Client: The target is a putative 8-oxo-dGTP diphosphatase from Actinomycetes.

Target sequence: MRDPRVVGQGVPHRRVHFHDPEAPTASVVTPSVFVSVRNERGQLLLVRRCDSGTWELPGGRVDVGESAVAAALRETVEETGVRVRITGLVGLFTDPAHVIESAGDETRQQFVVCFHAWLISGEPRPDLHETSYAAWMDPIDIAALPMEPGAHRLIRHALSGASDPHLD

Starting minibinder sequence: SEDEEDDRTQRQFLERGAQYEAPIAADPGSERIHAEYHQLILDFWDFWIDREERQQERRNRERDRNGLGRRRR

The two are predicted to dock like this:
């Protein structure tokens, strides 16, 4: 039975590689954003992916016609319902060893812009399409959560408080 | 073993983290207490990243040894 909502049968939905000798060669570089949102209690906003059950910062690809900041604001509201103000740059995370395979898509090298942000309003809720959970979490509790390769390094930079953004 | 040491280290970080609940509640404005807790968090994240890298290196070494079909000292 063919269901128009089903894409990429017979191919794994998503595999993320970070400095993995088994990673396939990427054919395209794609810009993505992630957003490190803090609240007044110093907690960080996390989402859990529906497809893998792994946790990450809110984020996603930059669409044609969008700036990186516009994408960051859009993805945060879409995935969590939380409105935020961008306050700075965590860094650029463009390591060519960060490669993603997805069903029905080219294998891609990640080009990540990660922002700092502050809570304006809203309470986290998942979108139940891409995210199954959205919550404020204390950073000490986050490190042991299941995450995709490379995600711990990204969040560690977001937690550092360094005045200079990460560049690679 | 390295895994047993890592499990012990992780528990120590979590236990130390939990010990900050009472001091923070007693003096929520203390810059020193918050800075200490923040540094503990960063140290725990650094430990976790290092652990993940070491586990990947062990997996890579196992694959190389098995691919060669023999063992090395």
């Amino acid at each position: 039975m063919r269901d128009p909502r089903v894409v990429g049968q017979g191919v794994p939905h998503r595999r993320v590689h970070f400095h993995d000798p088994e990673a396939p060669t990427a054919s395209v570089v794609t810009p993505s954003v992630f957003v490190s949102v803090r609240n007044e209690r110093g907690q960080l906003l996390l989402v859990r992916r529906c497809d893998s059950g792994t946790w990450e910062l809110p984020g996603g690809r930059v669409d044609v016609g969008e700036s990186a900041v516009a994408a960051a604001l859009r993805e945060t509201v879409e995935e969590t319902g939380v409105r935020v103000r961008i306050t700075g740059l965590v860094g650029l995370f463009t390591d060519p060893a960060h490669v993603i395979e997805s069903a029905g898509d080219e294998t891609r090298q990640q080009f990540v812009v990660c922002f700092h942000a502050w809570l304006i309003s809203g309470e986290p809720r998942p979108d139940l399409h891409e995210t199954s959970y959205a919550a404020w979490m204390d950073p000490i509790d986050i490190a042991a959560l299941p995450m995709e390769p490379g995600a711990h390094r990204l969040i560690r930079h977001a937690l550092s408080g360094a005045s200079d953004p990460h560049l690679d | 073993s390295e895994d047993e040491e890592d499990d012990r280290t992780q528990r120590q970080f979590l236990e130390r983290g939990a010990q900050y609940e009472a001091p923070i509640a007693a003096d929520p404005g203390s810059e020193r207490i918050h800075a200490e807790y923040h540094q503990l968090i960063l140290d725990f994240w650094d430990f976790w990243i290092d652990r993940e890298e070491r586990q990947q290196e062990r997996r890579n070494r196992e694959r190389d040894r098995n691919g060669l079909g023999r063992r090395r000292r």

Consultant: All structures and binding effects discussed here are computed predictions, not experimental measurements.

Client: The binder's Tyr37, in helix 2, just grazes target Ile140. How would Tyr37Ser fare against the starting sequence?

Consultant: Likely far worse. The variant has no reliable modelled position on the target. So light a contact hardly explains the loss, though the ring may also support neighboring binder side chains.

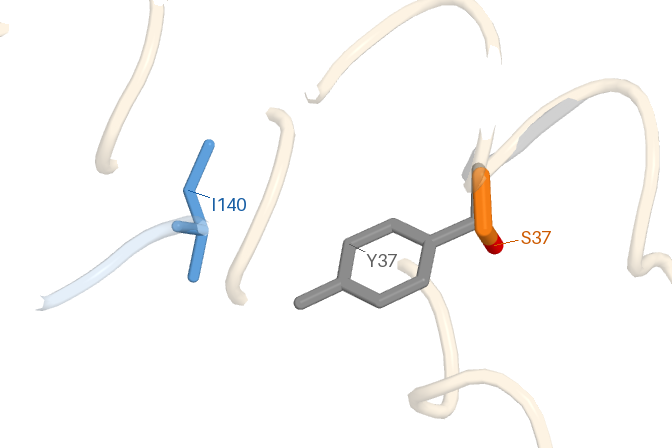
Tyr37Ser near target Ile140, with the old side chain gray, the new one orange and target residues blue. Only one of the repeated predictions is pictured each time, with dashes for its possible hydrogen bonds; only those that persist from model to model count as bonds in the text.

Client: Binder His38 hydrogen-bonds to the backbone of target Leu159. Is His38Leu an upgrade?

Consultant: No, it's a predicted downgrade, and the binder's placement becomes uncertain. Leucine's side chain cannot form that hydrogen bond, which may help position helix 2.

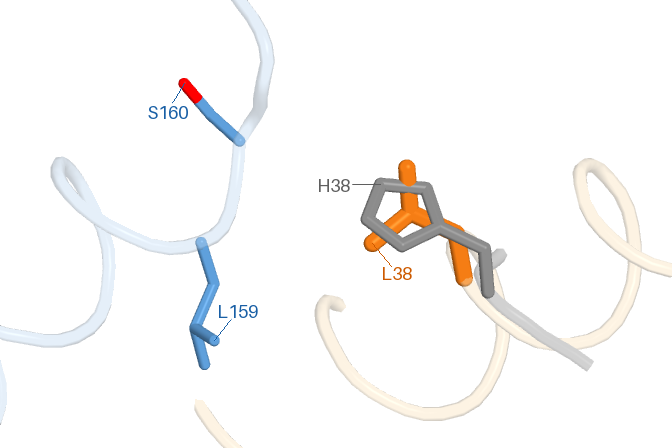
His38Leu beside target Leu159 and Ser160.

Client: Binder Phe44 rests against target Ile140 and Ala143, while binder Glu52 skims Pro149 and His152. Would Phe44Met/Glu52Trp hold the target more firmly?

Consultant: No, less firmly, by prediction. Trp52 meets target Phe18, Pro149 and His152, but Met44 keeps only Ile140. Binder Glu53 also loses its salt bridge to target Arg153, and binder Asp64 approaches the like-charged target Glu22. Neither mutation can be blamed separately.

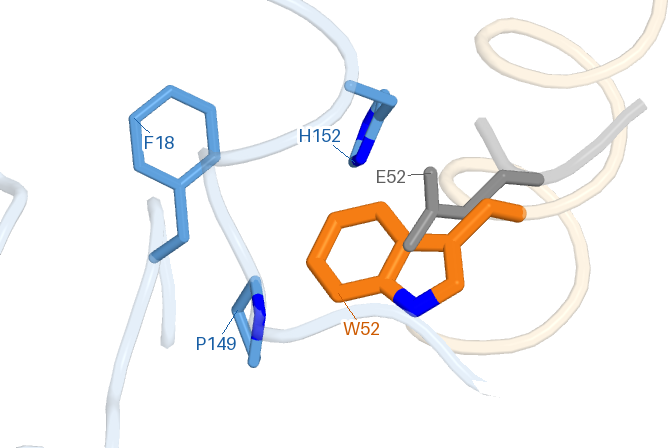
Glu52Trp with target Phe18, Pro149 and His152.

Client: Binder Trp45 sits among target Ile142, Ala143, His152, Ile155, Arg156 and Leu159, and hydrogen-bonds to the Pro139 backbone. How would Trp45Phe compare?

Consultant: Likely far better. Phenylalanine gives up the hydrogen bond but keeps the other contacts. Binder Ile41 now reaches target Ile140, and binder Glu52 lies against target Pro149 and hydrogen-bonds to the Gly150 backbone. The smaller ring may fit this largely nonpolar pocket more comfortably. This variant becomes the parent sequence, the one that new mutations are made on and compared with.

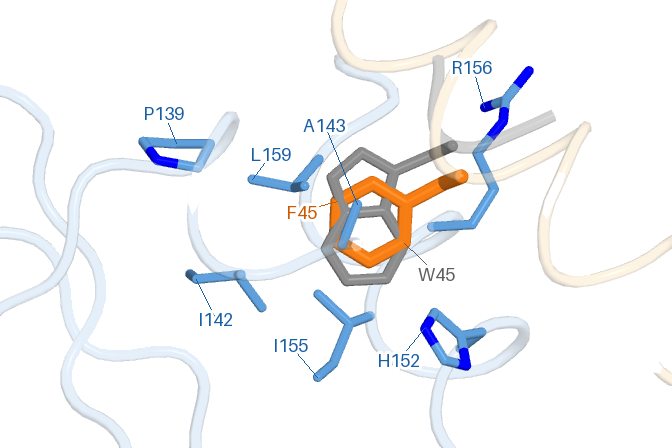
Trp45Phe among target Pro139, Ile142, Ala143, His152, Ile155, Arg156 and Leu159.

Client: Binder Glu53 forms a salt bridge with target Arg153. Does Glu53Asp improve on the parent sequence?

Consultant: No, it's modelled as a sideways move, so Glu53 stays. The shorter acid still reaches Arg153. Elsewhere, binder Gln56 gains contact with target His19, while binder Glu52 leaves target Pro149.

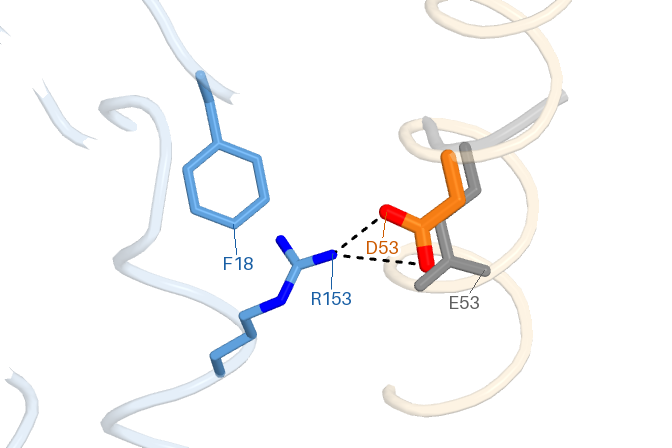
Glu53Asp with target Phe18 and Arg153.

Client: Binder Asp46 lies against target Arg156 and pairs with its charge. Would Asp46Trp give a firmer hold?

Consultant: No, the expected hold is weaker. Tryptophan still touches Arg156, and the backbone of binder Leu42 gains a hydrogen bond to that arginine, but these apparently don't make up for the lost salt bridge.

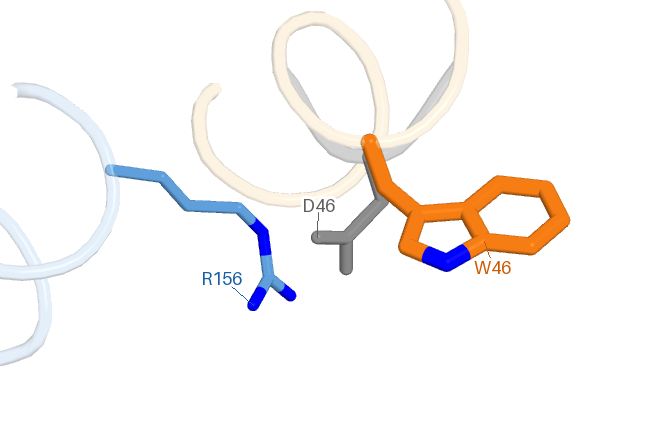
Asp46Trp beside target Arg156.

Client: Binder Leu42 nestles against target Arg156 and Leu159. How would a variant carrying Leu42Glu do?

Consultant: Likely far worse than the parent sequence, with no dependable bound arrangement. An acid near an arginine might seem attractive, but leucine probably covers Leu159 and the arginine's hydrocarbon stem, where burying a charge would be costly.

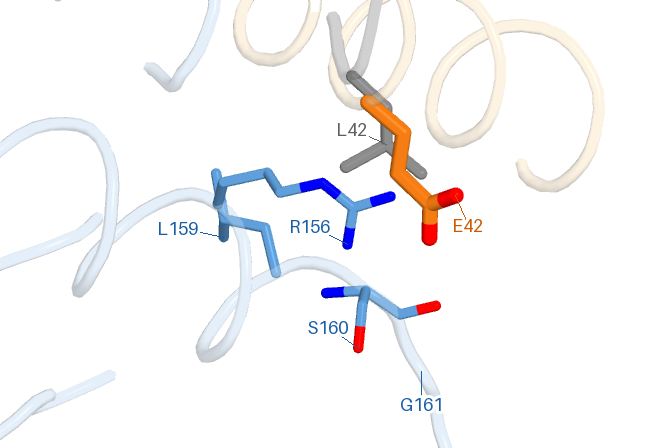
Leu42Glu with target Arg156, Leu159, Ser160 and Gly161.

Client: Binder Arg63 forms salt bridges with target Asp20 and Glu22. Is Arg63Lys a step up?

Consultant: No, predicted binding is about level, and Arg63 stays. Lysine keeps the bridge to Asp20 and touches Glu22 without bridging it. Binder Tyr37 and Glu52 lose their respective contacts with target Ile140 and Pro149. Either positive side chain seems acceptable beside this acidic loop.

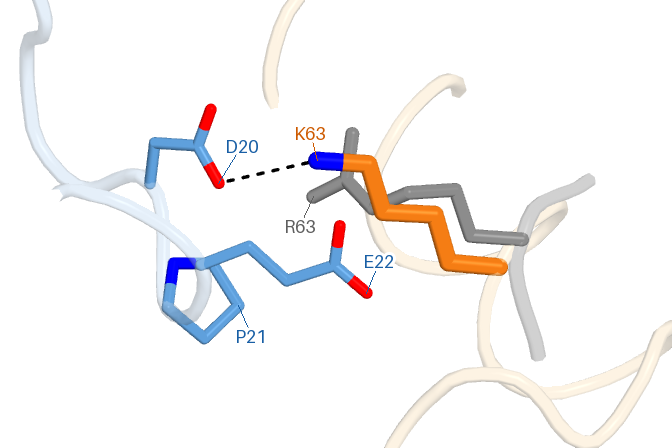
Arg63Lys beside target Asp20, Pro21 and Glu22.

Client: In the parent sequence, binder Tyr37 leans on target Ile140. Would Tyr37Glu grip more tightly?

Consultant: No, far less tightly in the prediction. Glu37 makes no lasting contact with the target. Together with the serine variant, this suggests that the position needs a large ring or similar nonpolar surface next to Ile140.

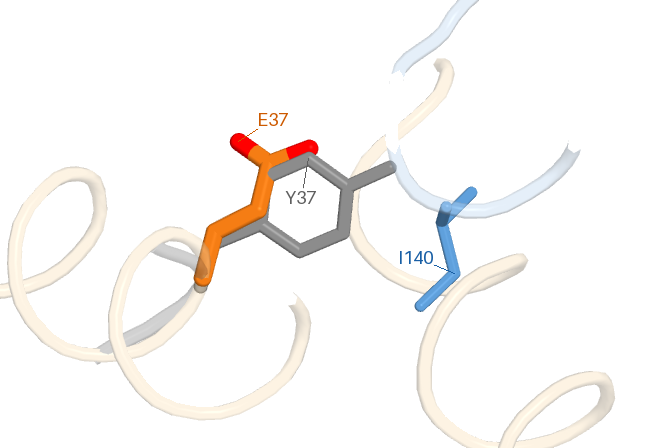
Tyr37Glu near target Ile140.

Client: Binder Phe45 occupies the pocket formed by target Ile142, Ala143, His152, Ile155, Arg156 and Leu159. How would Phe45Lys fare?

Consultant: Likely far worse, and where the binder would sit is unclear. Lysine presumably fills the pocket poorly while bringing a positive charge into nonpolar surroundings close to Arg156.

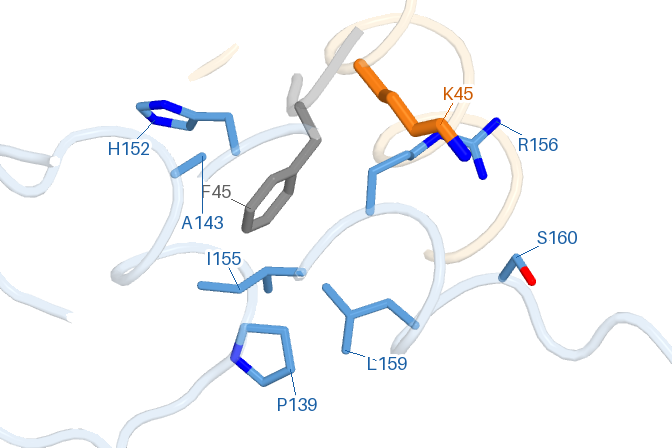
Phe45Lys, laid onto the parent sequence's pose, with target Pro139, Ala143, His152, Ile155, Arg156, Leu159 and Ser160.

Client: Back at binder Leu42, against target Arg156 and Leu159, is Leu42Gln an upgrade?

Consultant: No, it's a large predicted downgrade. Glutamine touches and hydrogen-bonds to Arg156 but loses Leu159, and binder His38 loses its bond to that leucine's backbone. Since neutral glutamine and charged glutamate both fare badly, the shared problem is probably the loss of nonpolar packing.

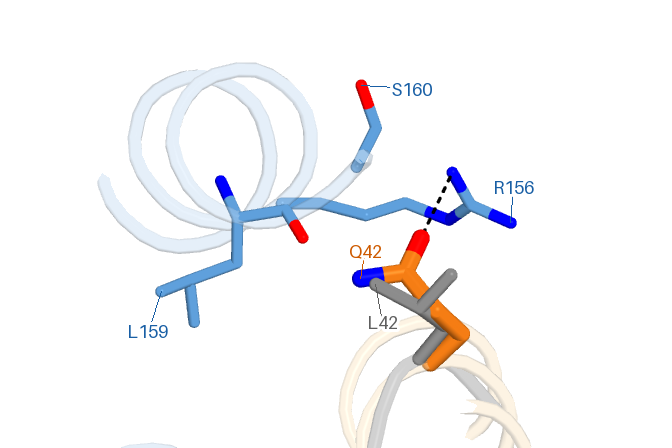
Leu42Gln with target Arg156, Leu159 and Ser160.

Client: Binder Asn60 touches target Pro21. With Asn60His, would the binder hold on more firmly?

Consultant: No, it's expected to hold about as firmly, so Asn60 stays. Histidine also touches Pro21. Binder Gln56 trades its contact with target Asp20 for a hydrogen bond to the target's Phe18 backbone, and binder Arg63 loses its bridge to Asp20. These shifts may cancel or simply matter little.

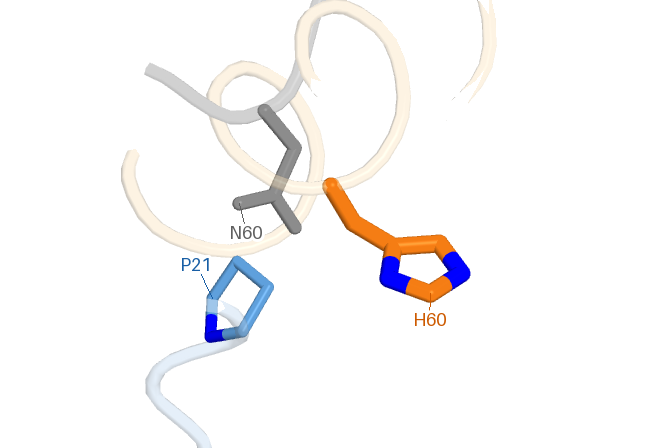
Asn60His beside target Pro21.

Client: Binder Ile41 contacts target Pro139 and Ile140, and binder Phe44 covers Ile140, Ala143 and Ala144. How would Ile41Thr/Phe44Trp compare with the parent sequence?

Consultant: Likely worse. Both positions keep the same partners, so the contacts don't explain it. Threonine offers less nonpolar surface and tryptophan may be too bulky, but their effects can't be separated here.

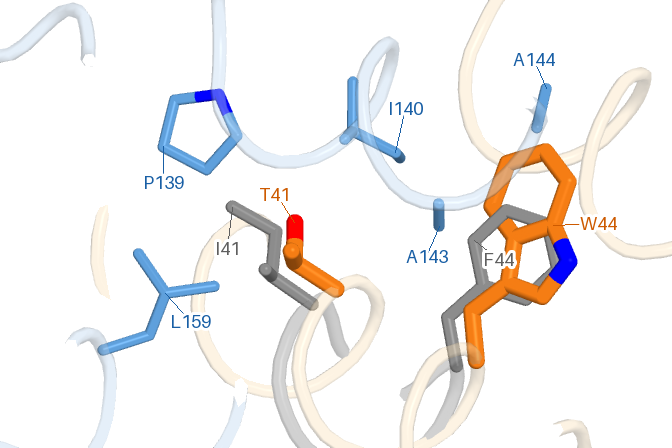
Ile41Thr/Phe44Trp with target Pro139, Ile140, Ala143, Ala144 and Leu159.

Client: Binder Gln56 rests against target Asp20. Does Gln56Leu improve binding?

Consultant: No, computed binding is much the same, and Gln56 stays. Leucine touches target His19 instead, which suggests that this loop accepts either a polar or a nonpolar neighbor here.

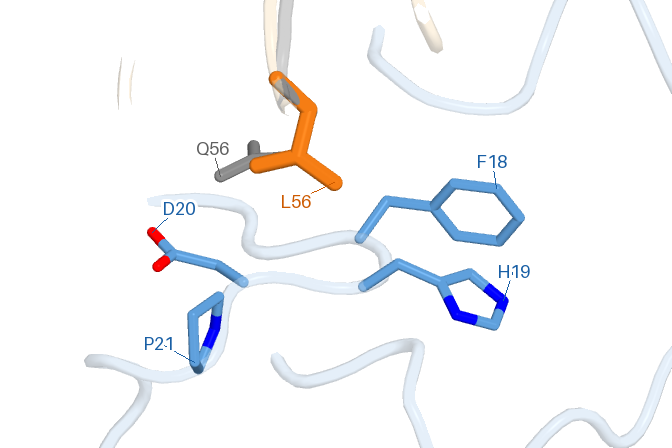
Gln56Leu with target Phe18, His19, Asp20 and Pro21.

Client: In the binder's helix 1, Glu21 and Pro23 make no consistent target contact. Would Glu21Lys/Pro23Met strengthen the hold?

Consultant: Yes, the predicted hold is firmer. Lys21 lies against target Asp138 and forms salt bridges with it and Asp141, while Met23 finds no regular partner on the target. The charge reversal plausibly suits that acidic patch, and replacing proline may steady the helix, so neither gets sole credit. Both join Phe45 in the parent sequence.

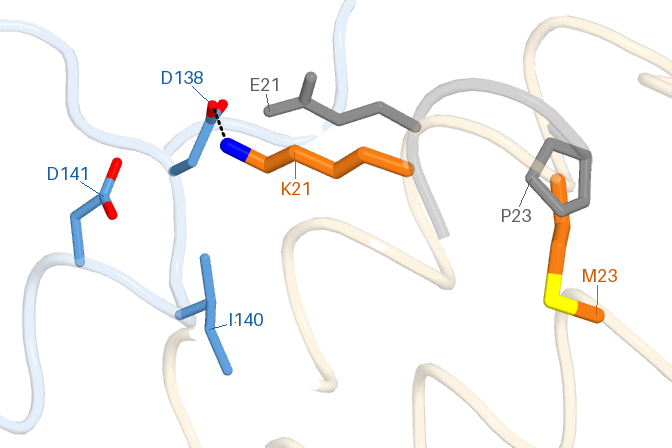
Glu21Lys/Pro23Met with target Asp138, Ile140 and Asp141.

Client: Binder Trp48 contacts target Ala143, Ala144 and His152, and hydrogen-bonds to the Ala143 backbone. How would Trp48Gln fare?

Consultant: Likely better. Glutamine keeps the hydrogen bond and the His152 contact. Binder Gln10 and Leu14, in helix 1, now reach target Ala144, although binder Leu42 loses a contact with target Ser160. Removing the bulky ring may let helix 1 come closer. Gln48 enters the parent sequence.

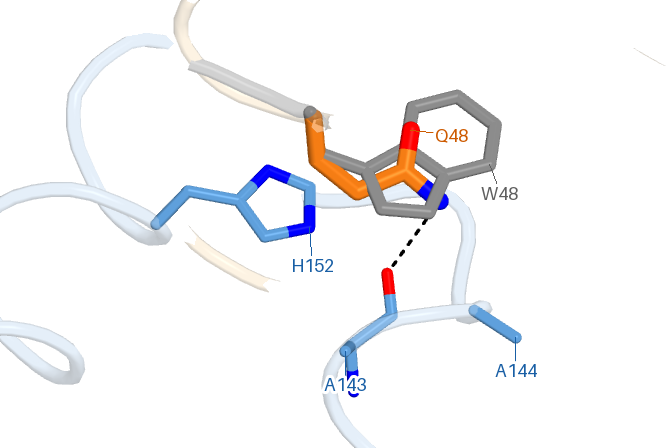
Trp48Gln with target Ala143, Ala144 and His152.

Client: Binder Glu53 still pairs with target Arg153. Is Glu53Ala an upgrade?

Consultant: No, it's a sideways move in the prediction, so Glu53 stays. Alanine has no persistent target contact. The lost salt bridge apparently contributes little, perhaps because water competes for both charges.

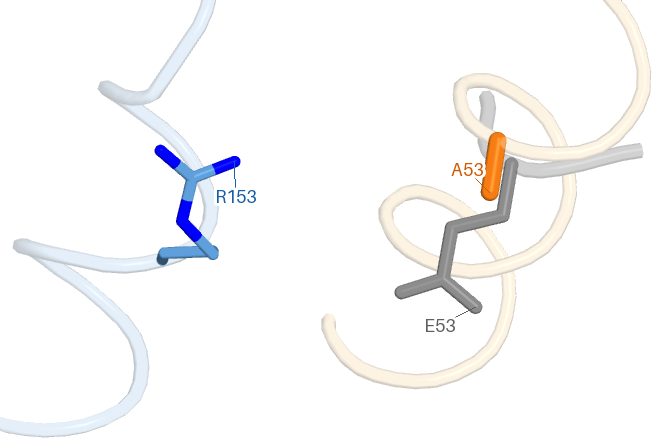
Glu53Ala near target Arg153.

Client: Which variant ranks best overall?

Consultant: The one carrying Glu21Lys/Pro23Met/Trp45Phe/Trp48Gln. Its predicted binding is far better than the starting sequence's, and its interface is modelled with confidence.

Final sequence: SEDEEDDRTQRQFLERGAQYKAMIAADPGSERIHAEYHQLILDFFDFQIDREERQQERRNRERDRNGLGRRRR

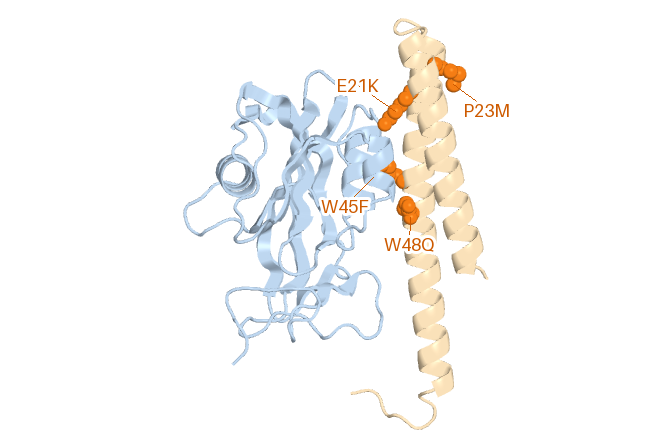
The whole final complex, with the target pale blue, the binder pale orange and side chains that differ from the start as orange spheres.

Client: What does this target want from a binder?

Consultant: The predictions favor a nonpolar core on the binder's helix 2. Position 45 prefers phenylalanine to tryptophan or lysine, Leu42 covers target Arg156 and Leu159, and Tyr37 lies against target Ile140. Binder Ile41 and Phe44 also look worth keeping, though that evidence comes only from paired mutations.

Around that core, they favor well-placed polar groups: binder His38 and Gln48 bonding to the target backbone at Leu159 and Ala143, and binder Asp46 pairing with target Arg156. On helix 1, they favor Lys21, facing target Asp138 and Asp141, in combination with Met23.

Binder positions 53, 56, 60 and 63 tolerate the substitutions tried, with no clear predicted gain. The changes most disfavored are serine or glutamate at 37, polar side chains at 42 and lysine at 45, followed by nonpolar replacements for His38 or Asp46.